Reading an antibody interface on 2-aminomuconate deaminase

The antibody Fv studied here covers a helical face of 2-aminomuconate deaminase, where charged and small nonpolar side chains mingle, along with a loop near the enzyme's N-terminus. Every structure and outcome below comes from computer prediction, and none has been confirmed by experiment.

Target sequence: MSLNGTAYVAQPDAPEPLFHYPQARLAPETPHRVLYVSGIACNRPDGTWPGVSENKNGILSLDIREQTAAALDNIDTIIKSATGGKASVKNLIEATVYIVDMGRDYVGMNEAWNEVFPTRAVAPARATIGVKQLPDPRMIVEIKGSAVVQL

Starting antibody: VH: QVQLVQSGAEVKKPGASVKVSCKASGYTSMYQIISWVRQAPGQGIEWMGWILQVFDYANYAQKVQGRVTMTTDRSTSTAYMDLRSLRSDDTAVYYCARGDYGDGDSPTSSYYMAVWGQGTTVTVSS VL: DVVMTQSPLSLPVTLGQPASISCRSSQSLKSIYGTQYLNWFQQRPGQSPRRLIYKASNRSSGVPDRFSGSGSGTDFTLKISRVEAEDVGFYYCMQDRYDPFTFGGGTKVEIK

This is the structural model for those sequences.
């Protein structure tokens, strides 16, 4: 049983897909609270922007793999801080991923996501949505979700 | 077991175009990524890009951007790489490759270049 | 672009002896979550490349256990514990953490 409840997978005998999420998750039967996490991007409290760099010509390079990993790492830090270390990113039960360019970045986002959630059975229930823009032009991905925290 | 079978060798003149095909046999998915690389005679391997069929999206290496088009045909399980305005330094063996998603490896390890085609020799000469 | 530097460029080996190939990247290939985006390929004479190792240390299906990968960050090693005649050919490292994906220049393994 994973920390984020029980996964429902419609075709459990199918090979693990390129993208890791179940069709649904049931919350744990044990006493728990729900922690609602705001939309989180790659930028860190110390002012650094993982996945954002500038080449020699002044052109920005925006890396979906690094930005997704950093967003999930930021969520992990937020959950740990808010729960005194009792929960982590592994407690996410549902999430929505907002991507500026679905065609370009769907694969790279899932690569980084799958590092954190190595099977569909442990991943949060998920939607992925293409958006016109995020609240900073350096952001190409933002993740919002909810975690379950055992009492 | 998936195999990638490429089209046969091509001899072209400078300024022409070449279109190399890469047909998957066996199990396939529209979420697979097909990569294209080339290897000039006696030289190393150069990445040209990849294509993701589900979104009809190709990610091209900057060195070949503007001259290359990658496409897929879902009905035939075939990927294509079309290289235009050929020059003599485009002479190489061209390979397609894909991840081995669903072939028994860990899902997190199987995105790119696990399974390779046999190669297609393209010779550009006057 | 991430520069991948292999050494040695040529590696004459004795059958039955160990062999070691080094690969160095100009940037760390380690993700925040510890995954090492480094692959090793073998290209036997006249053949297409074949993946031996993925994620720095995992052997691909069907690859003999005499092949092993190790390393972290920017420094990686492919080892052959006991070289066999069929191991002759070129070996390439490749990184797939950053676009564009880049290969090392290759190491030619040949029997003395």
């Amino acid at each position: 049983m994973s920390l984020n409840g029980t996964a429902y997978v419609a075709q459990p005998d199918a090979p693990e897909p390129l993208f890791h999420y179940p069709q649904a998750r049931l919350a744990p039967e044990t006493p728990h609270r729900v922690l609602y996490v705001s939309g989180i991007a790659c930028n860190r409290p110390d002012g650094t922007w993982p996945g954002v760099s500038e080449n020699k010509n002044g052109i920005l390079s925006l890396d979906i793999r690094e930005q997704t990993a950093a967003a999930l790492d930021n969520i992990d830090t937020i959950i740990k801080s808010a729960t005194g270390g009792k929960a982590s990113v592994k407690n996410l039960i549902e999430a929505t991923v907002y991507i500026v360019d679905m065609g370009r970045d769907y694969v790279g986002m899932n690569e980084a996501w799958n590092e954190v959630f190595p099977t569909r059975a442990v991943a949060p229930a998920r939607a992925t949505i293409g958006v016109k823009q995020l609240p900073d032009p350096r952001m190409i991905v933002e993740i919002k979700g909810s975690a379950v925290v055992q009492l | 077991q998936v195999q990638l079978v490429q089209s046969g060798a091509e001899v072209k003149k400078p300024g022409a175009s070449v279109k190399v095909s890469c047909k998957a046999s066996g199990y396939t998915s529209m979420y697979q990524i097909i990569s294209w690389v080339r290897q000039a005679p006696g030289q190393g391997i150069e990445w040209m890009g990849w294509i993701l069929q589900v979104f009809d999206y190709a990610n091209y290496a900057q060195k070949v951007q503007g001259r290359v088009t990658m496409t897929t045909d879902r009905s035939t399980s075939t990927a294509y790489m079309d290289l235009r305005s050929l020059r003599s330094d485009d002479t190489a063996v061209y390979y397609c490759a894909r991840g081995d998603y669903g072939d028994g490896d860990s899902p997190t390890s199987s995105y790119y270049m696990a399974v390779w085609g046999q190669g297609t020799t393209v010779t550009v000469s006057s | 672009d991430v520069v991948m530097t292999q050494s040695p460029l040529s590696l004459p080996v004795t059958l039955g002896q160990p062999a070691s190939i080094s690969c160095r990247s100009s940037q760390s290939l380690k993700s925040i979550y510890g995954t090492q985006y480094l692959n090793w390929f073998q290209q036997r004479p006249g053949q297409s490349p074949r993946r031996l190792i993925y994620k720095a240390s995992n052997r691909s299906s069907g690859v003999p256990d005499r092949f092993s990968g190790s390393g972290s960050g920017t420094d990686f090693t492919l080892k052959i514990s006991r070289v066999e005649a069929e191991d002759v050919g070129f070996y390439y490292c490749m990184q797939d953490r950053y676009d564009p994906f880049t290969f090392g220049g290759g190491t030619k393994v040949e029997i003395k």

Antibody residues carry HC (heavy chain) or LC (light chain), and all others belong to the target. Numbering runs sequentially along each chain and follows no antibody scheme. Each round mutates the parent sequence, the best design so far, and is judged against it.

1. Does HC Y112M + LC D96S weaken binding? Yes, the prediction is that it does. HC Tyr112 in CDR-H3 hydrogen-bonds to Arg65 and Glu111 and lies against the latter, whereas methionine finds no lasting partner. Neighbouring HC Tyr111 also loses its bond to Asn114. LC position 96 only grazes the target either way, so losing the tyrosine is the likelier cause, though it is not tested alone.

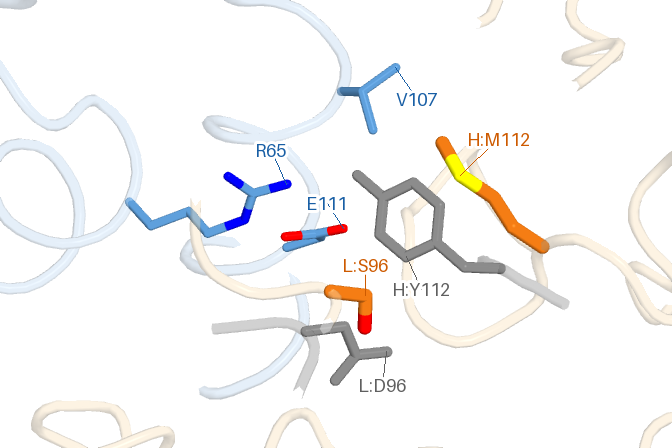
HC Y112M + LC D96S near target Arg65, Val107 and Glu111, with old side chains gray, new ones orange and target residues blue. Dashes in these pictures mark polar contacts in a single prediction; a bond that most other predictions lack is treated as absent in the text.

2. Is HC Y57K + LC D99T likely to gain or lose affinity? It is predicted to lose. HC Tyr57 in CDR-H2 rests on Gly103 and Arg104, while lysine keeps only Gly103, and its positive charge may be unwelcome beside an arginine. LC position 99 has no stable contact before or after, but could act indirectly.

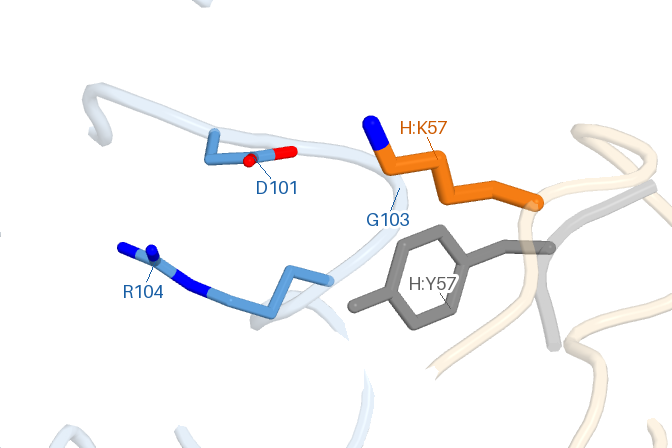
HC Y57K with target Asp101, Gly103 and Arg104.

3. Does HC Y31E strengthen or weaken the complex? Neither, in the model, so the parent stays. HC Tyr31 in CDR-H1 leans on Phe19 and Tyr106, and glutamate retains only Phe19. The ring and its reach to Tyr106 appear dispensable.

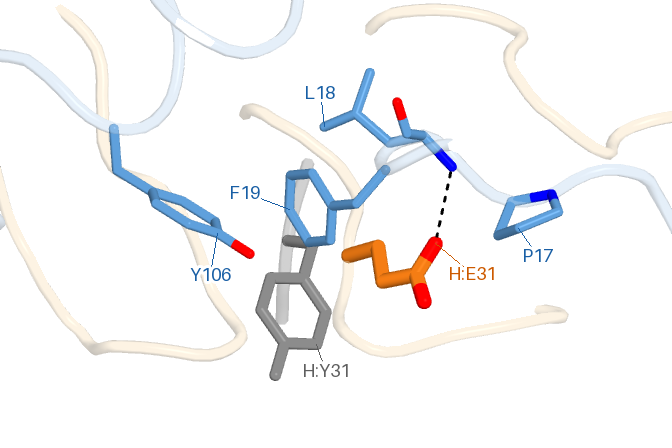
HC Y31E with target Pro17, Leu18, Phe19 and Tyr106.

4. HC D103P + G104P would impair recognition of the target: true? No, predicted recognition improves, and both mutations are kept. Neither original CDR-H3 residue holds on to the target. Now HC Pro104 sits against Asp13, HC Pro103 brushes Glu16, and hydrogen bonds involving backbone atoms join HC Asp105 to Glu16 and HC Thr108 to Pro17. Proline restricts backbone motion, so the pair may hold CDR-H3 in a shape that suits the target's loop, despite bringing the acidic HC Asp105 near Glu16.

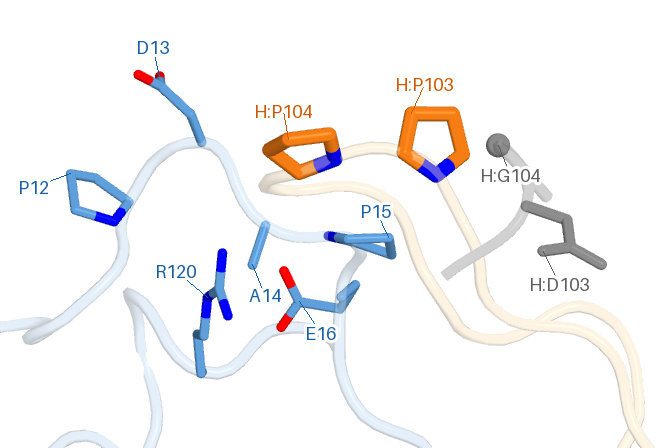
HC D103P + G104P, with the old binder laid onto the new pose, beside target Pro12 through Glu16 and Arg120.

5. If HC Y31E + LC S31L were built, would it outbind the parent sequence? The prediction says yes, and both are carried forward. LC Ser31 in CDR-L1 offers a hydrogen bond to Glu115. Leucine trades that for packing among Arg65, Glu66, Ala69, Ala112 and Glu115, where alanines and the carbon stems of charged residues can accommodate a greasy side chain. HC Glu31 again keeps Phe19 and lets go of Tyr106. Since that mutation was neutral on the earlier parent, the leucine probably supplies the gain.

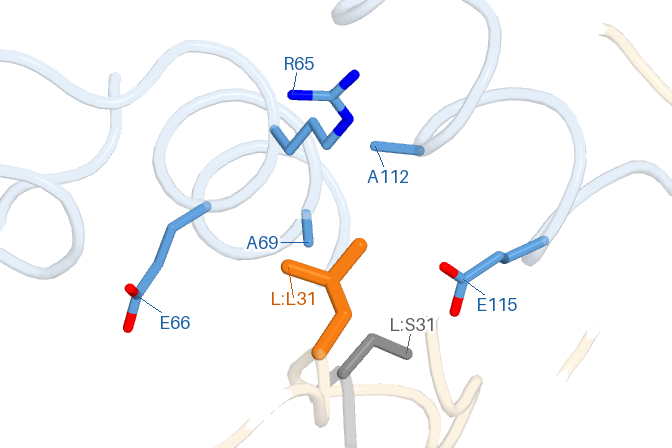
LC S31L among target Arg65, Glu66, Ala69, Ala112 and Glu115.

6. Does HC E31L + S106P weaken binding? Yes, and the predicted loss is large. HC Leu31 meets Phe19 just as glutamate does, while HC Pro106 gives up serine's faint touch on Glu16 and Thr119. Elsewhere, HC Tyr27 leaves Pro15, HC Leu52 leaves Phe19 and HC Pro104 leaves Asp13. The hold on the N-terminal loop seems to slip, perhaps because another proline distorts CDR-H3, but either mutation could be responsible.

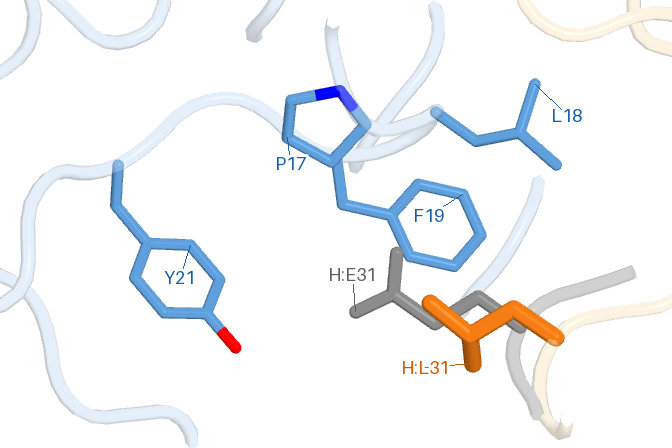
HC E31L with target Pro17, Leu18, Phe19 and Tyr21.

7. Would you expect HC Q32D to gain or lose affinity? It gains in the prediction and joins the parent sequence. This CDR-H1 position has no settled target contact as glutamine or aspartate, so its own contacts cannot explain the result. Next door, however, HC Glu31 now reaches Pro17 and Leu18, suggesting that aspartate helps position the loop. LC Leu31 and LC Tyr33 meanwhile stop packing against Glu115.

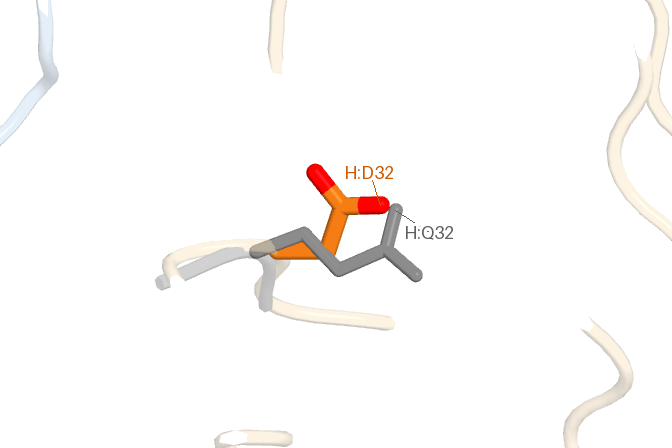
HC Q32D, with no target residue near enough to be drawn.

8. Does HC L52E + LC R97G strengthen or weaken the complex? It weakens the modelled complex. LC Arg97 in CDR-L3 forms salt bridges with Asp63 and Glu66 and a backbone hydrogen bond to Arg65, while glycine merely skims Arg65. In CDR-H2, HC Leu52 touches Phe19 and Val107, but glutamate keeps only Val107 and brings charge to a nonpolar patch. Both changes are plausible culprits.

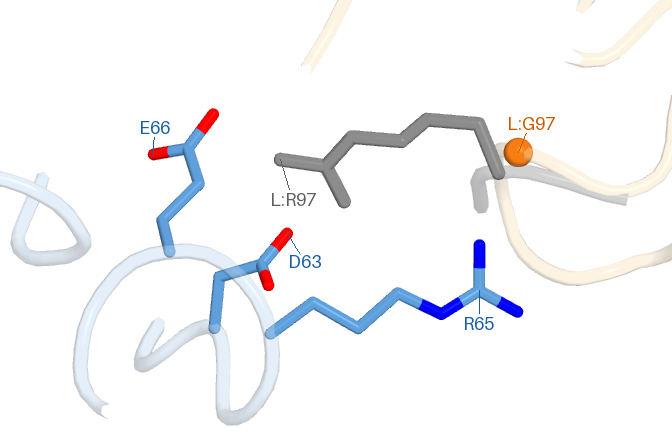
LC R97G with target Asp63, Arg65 and Glu66.

9. LC I32R + Y33F would impair recognition: true? No, predicted recognition holds steady, and the parent is retained. LC Ile32 in CDR-L1 lies on Glu66, Ala69 and Ala70. Arginine keeps the alanines, reaches Pro50 and forms salt bridges with Glu66 and Asp73. Yet it also approaches the positive Arg44, and LC Arg97 loses its own bridge to Glu66, so the changes may cancel. LC Phe33 keeps tyrosine's contacts with Ala69 and Val116, adding Asp73 and Glu115.

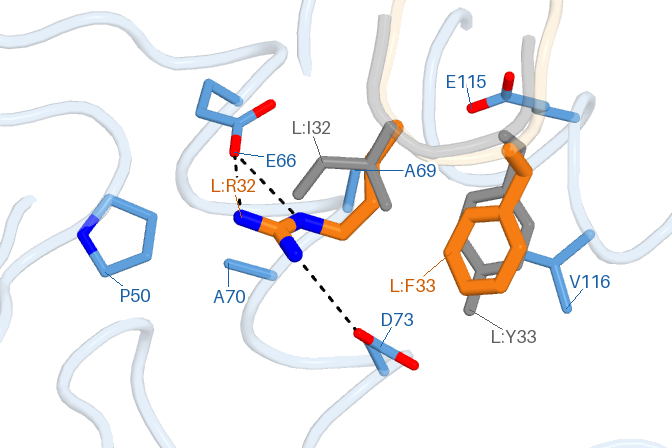
LC I32R + Y33F with target Pro50, Glu66, Ala69, Ala70, Asp73, Glu115 and Val116.

10. If LC Y33F were built alone, would it beat the parent sequence? Probably not, as the two are predicted to be even, and tyrosine stays. Phenylalanine preserves packing on Ala69 and Val116, extends to Leu72, Asp73 and Glu115, and hydrogen-bonds to Glu115 through its backbone. The hydroxyl thus looks unnecessary, and a longer set of contacts need not mean a better design.

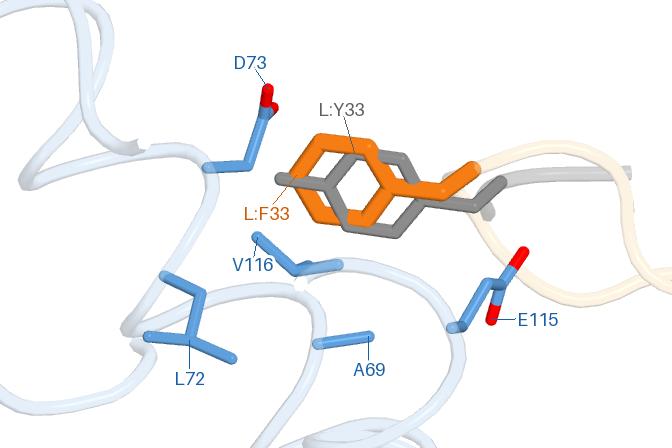
LC Y33F with target Ala69, Leu72, Asp73, Glu115 and Val116.

11. Does HC Y57F weaken binding? No, predicted binding looks unaffected, and the parent stands. Phenylalanine covers Gly103 and Arg104 just as tyrosine does. Taken with the lysine in round 2, this suggests that the site values the flat ring and is indifferent to the hydroxyl.

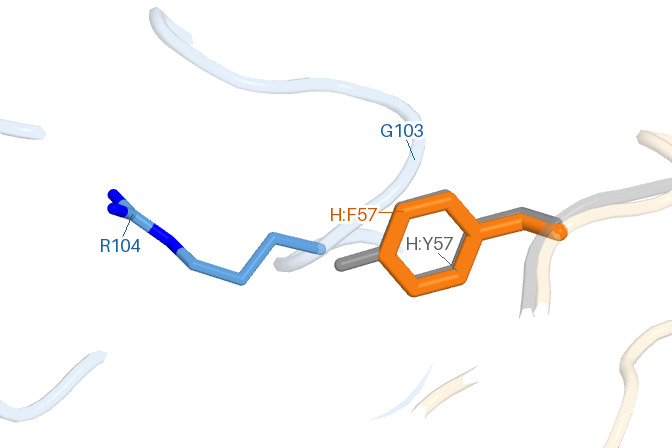
HC Y57F with target Gly103 and Arg104.

12. Is HC F55M + G102I likely to gain or lose affinity? A loss is predicted. Methionine in CDR-H2 keeps phenylalanine's partners, Met102 and Tyr106, and isoleucine in CDR-H3 keeps glycine's backbone bond to Glu16, so the direct contacts explain little. HC Glu31 does lose Pro17, and HC Ser109 loses its bond to the Glu16 backbone. A branched residue may strain the loop, or methionine may fit less snugly than a ring.

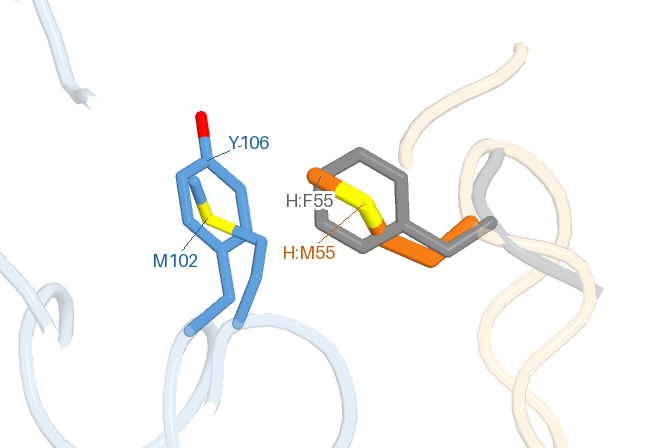
HC F55M with target Met102 and Tyr106.

13. Does HC Y27S + LC L31F strengthen or weaken the complex? The model has it weakening. HC Tyr27 in CDR-H1 rests on Pro15, which serine no longer reaches. LC Phe31 keeps Arg65, Ala69 and Ala112 but exchanges Glu66 for Glu115, and neighbouring LC Ile32 comes off Ala70. The lost ring-on-proline contact, crowding by phenylalanine, or both could account for this.

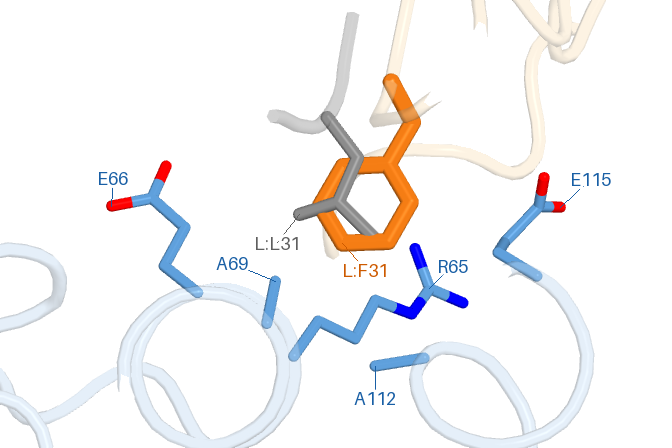
LC L31F with target Arg65, Glu66, Ala69, Ala112 and Glu115.

14. HC E31D + P103L would impair recognition: true? True, and by a wide predicted margin. HC Glu31 lies along Pro17, Leu18 and Phe19 and hydrogen-bonds to the Leu18 backbone. Aspartate, a carbon shorter, loses that bond and Pro17. HC Leu103 grazes Pro15 where proline grazed Glu16, and HC Pro104 lifts off Asp13 and Ala14. Shorter reach and a looser CDR-H3 may both contribute.

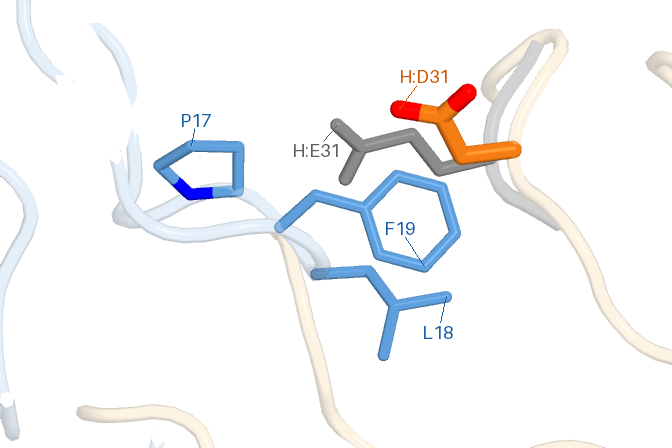
HC E31D with target Pro17, Leu18 and Phe19.

15. If HC Y111R were built, would it outbind the parent sequence? Probably not, since it falls short in the prediction. Arginine preserves this CDR-H3 tyrosine's packing on Leu18 and Glu111 and adds a salt bridge to Glu111, but forfeits the hydrogen bond to Asn114. HC Ser109 also releases the Glu16 backbone. The new charge pair apparently cannot replace the tyrosine's fit.

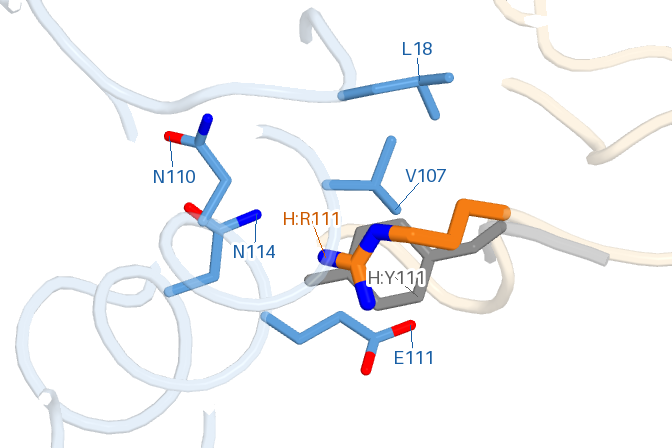
HC Y111R with target Leu18, Val107, Asn110, Glu111 and Asn114.

The best design is the one from round 7, carrying HC Y31E + Q32D + D103P + G104P and LC S31L. It is predicted to bind far better than the starting antibody, with a confidently modelled interface.

Final antibody: VH: QVQLVQSGAEVKKPGASVKVSCKASGYTSMEDIISWVRQAPGQGIEWMGWILQVFDYANYAQKVQGRVTMTTDRSTSTAYMDLRSLRSDDTAVYYCARGDYGPPDSPTSSYYMAVWGQGTTVTVSS VL: DVVMTQSPLSLPVTLGQPASISCRSSQSLKLIYGTQYLNWFQQRPGQSPRRLIYKASNRSSGVPDRFSGSGSGTDFTLKISRVEAEDVGFYYCMQDRYDPFTFGGGTKVEIK

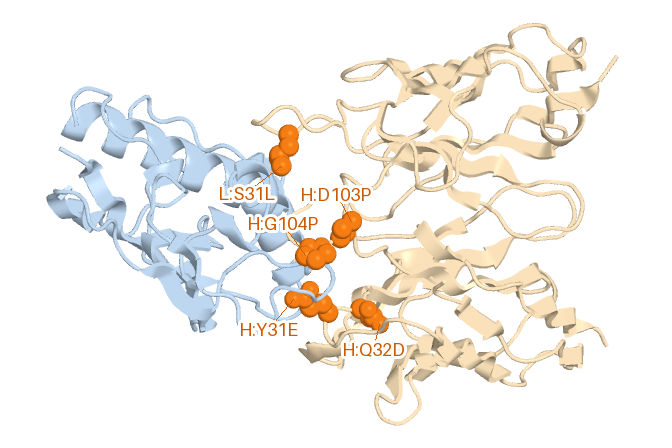
The whole final complex, with the target pale blue, the binder pale orange and side chains that differ from the start as orange spheres.

Along the target's loop from Asp13 to Phe19, the predictions favor close packing and backbone hydrogen bonds. These come with prolines at HC 103 and 104, tyrosine at HC 27, and glutamate at HC 31, apparently supported by aspartate at HC 32. Around Val107 and Tyr106 they favor hydrophobic residues such as HC Leu52 and HC Phe55, with an aromatic ring at HC 57 over Gly103 and Arg104.

On the helices, they favor tyrosines at HC 111 and 112 for Asn114 and Glu111, leucine at LC 31 between Ala69 and Ala112, either tyrosine or phenylalanine at LC 33, and arginine at LC 97 facing Asp63 and Glu66. They caution against removing those rings, shortening HC Glu31, altering CDR-H3 at HC 102, 103 or 106, or adding arginine simply because an acid is nearby. Many of these preferences rest on paired mutations, so each residue's share remains uncertain.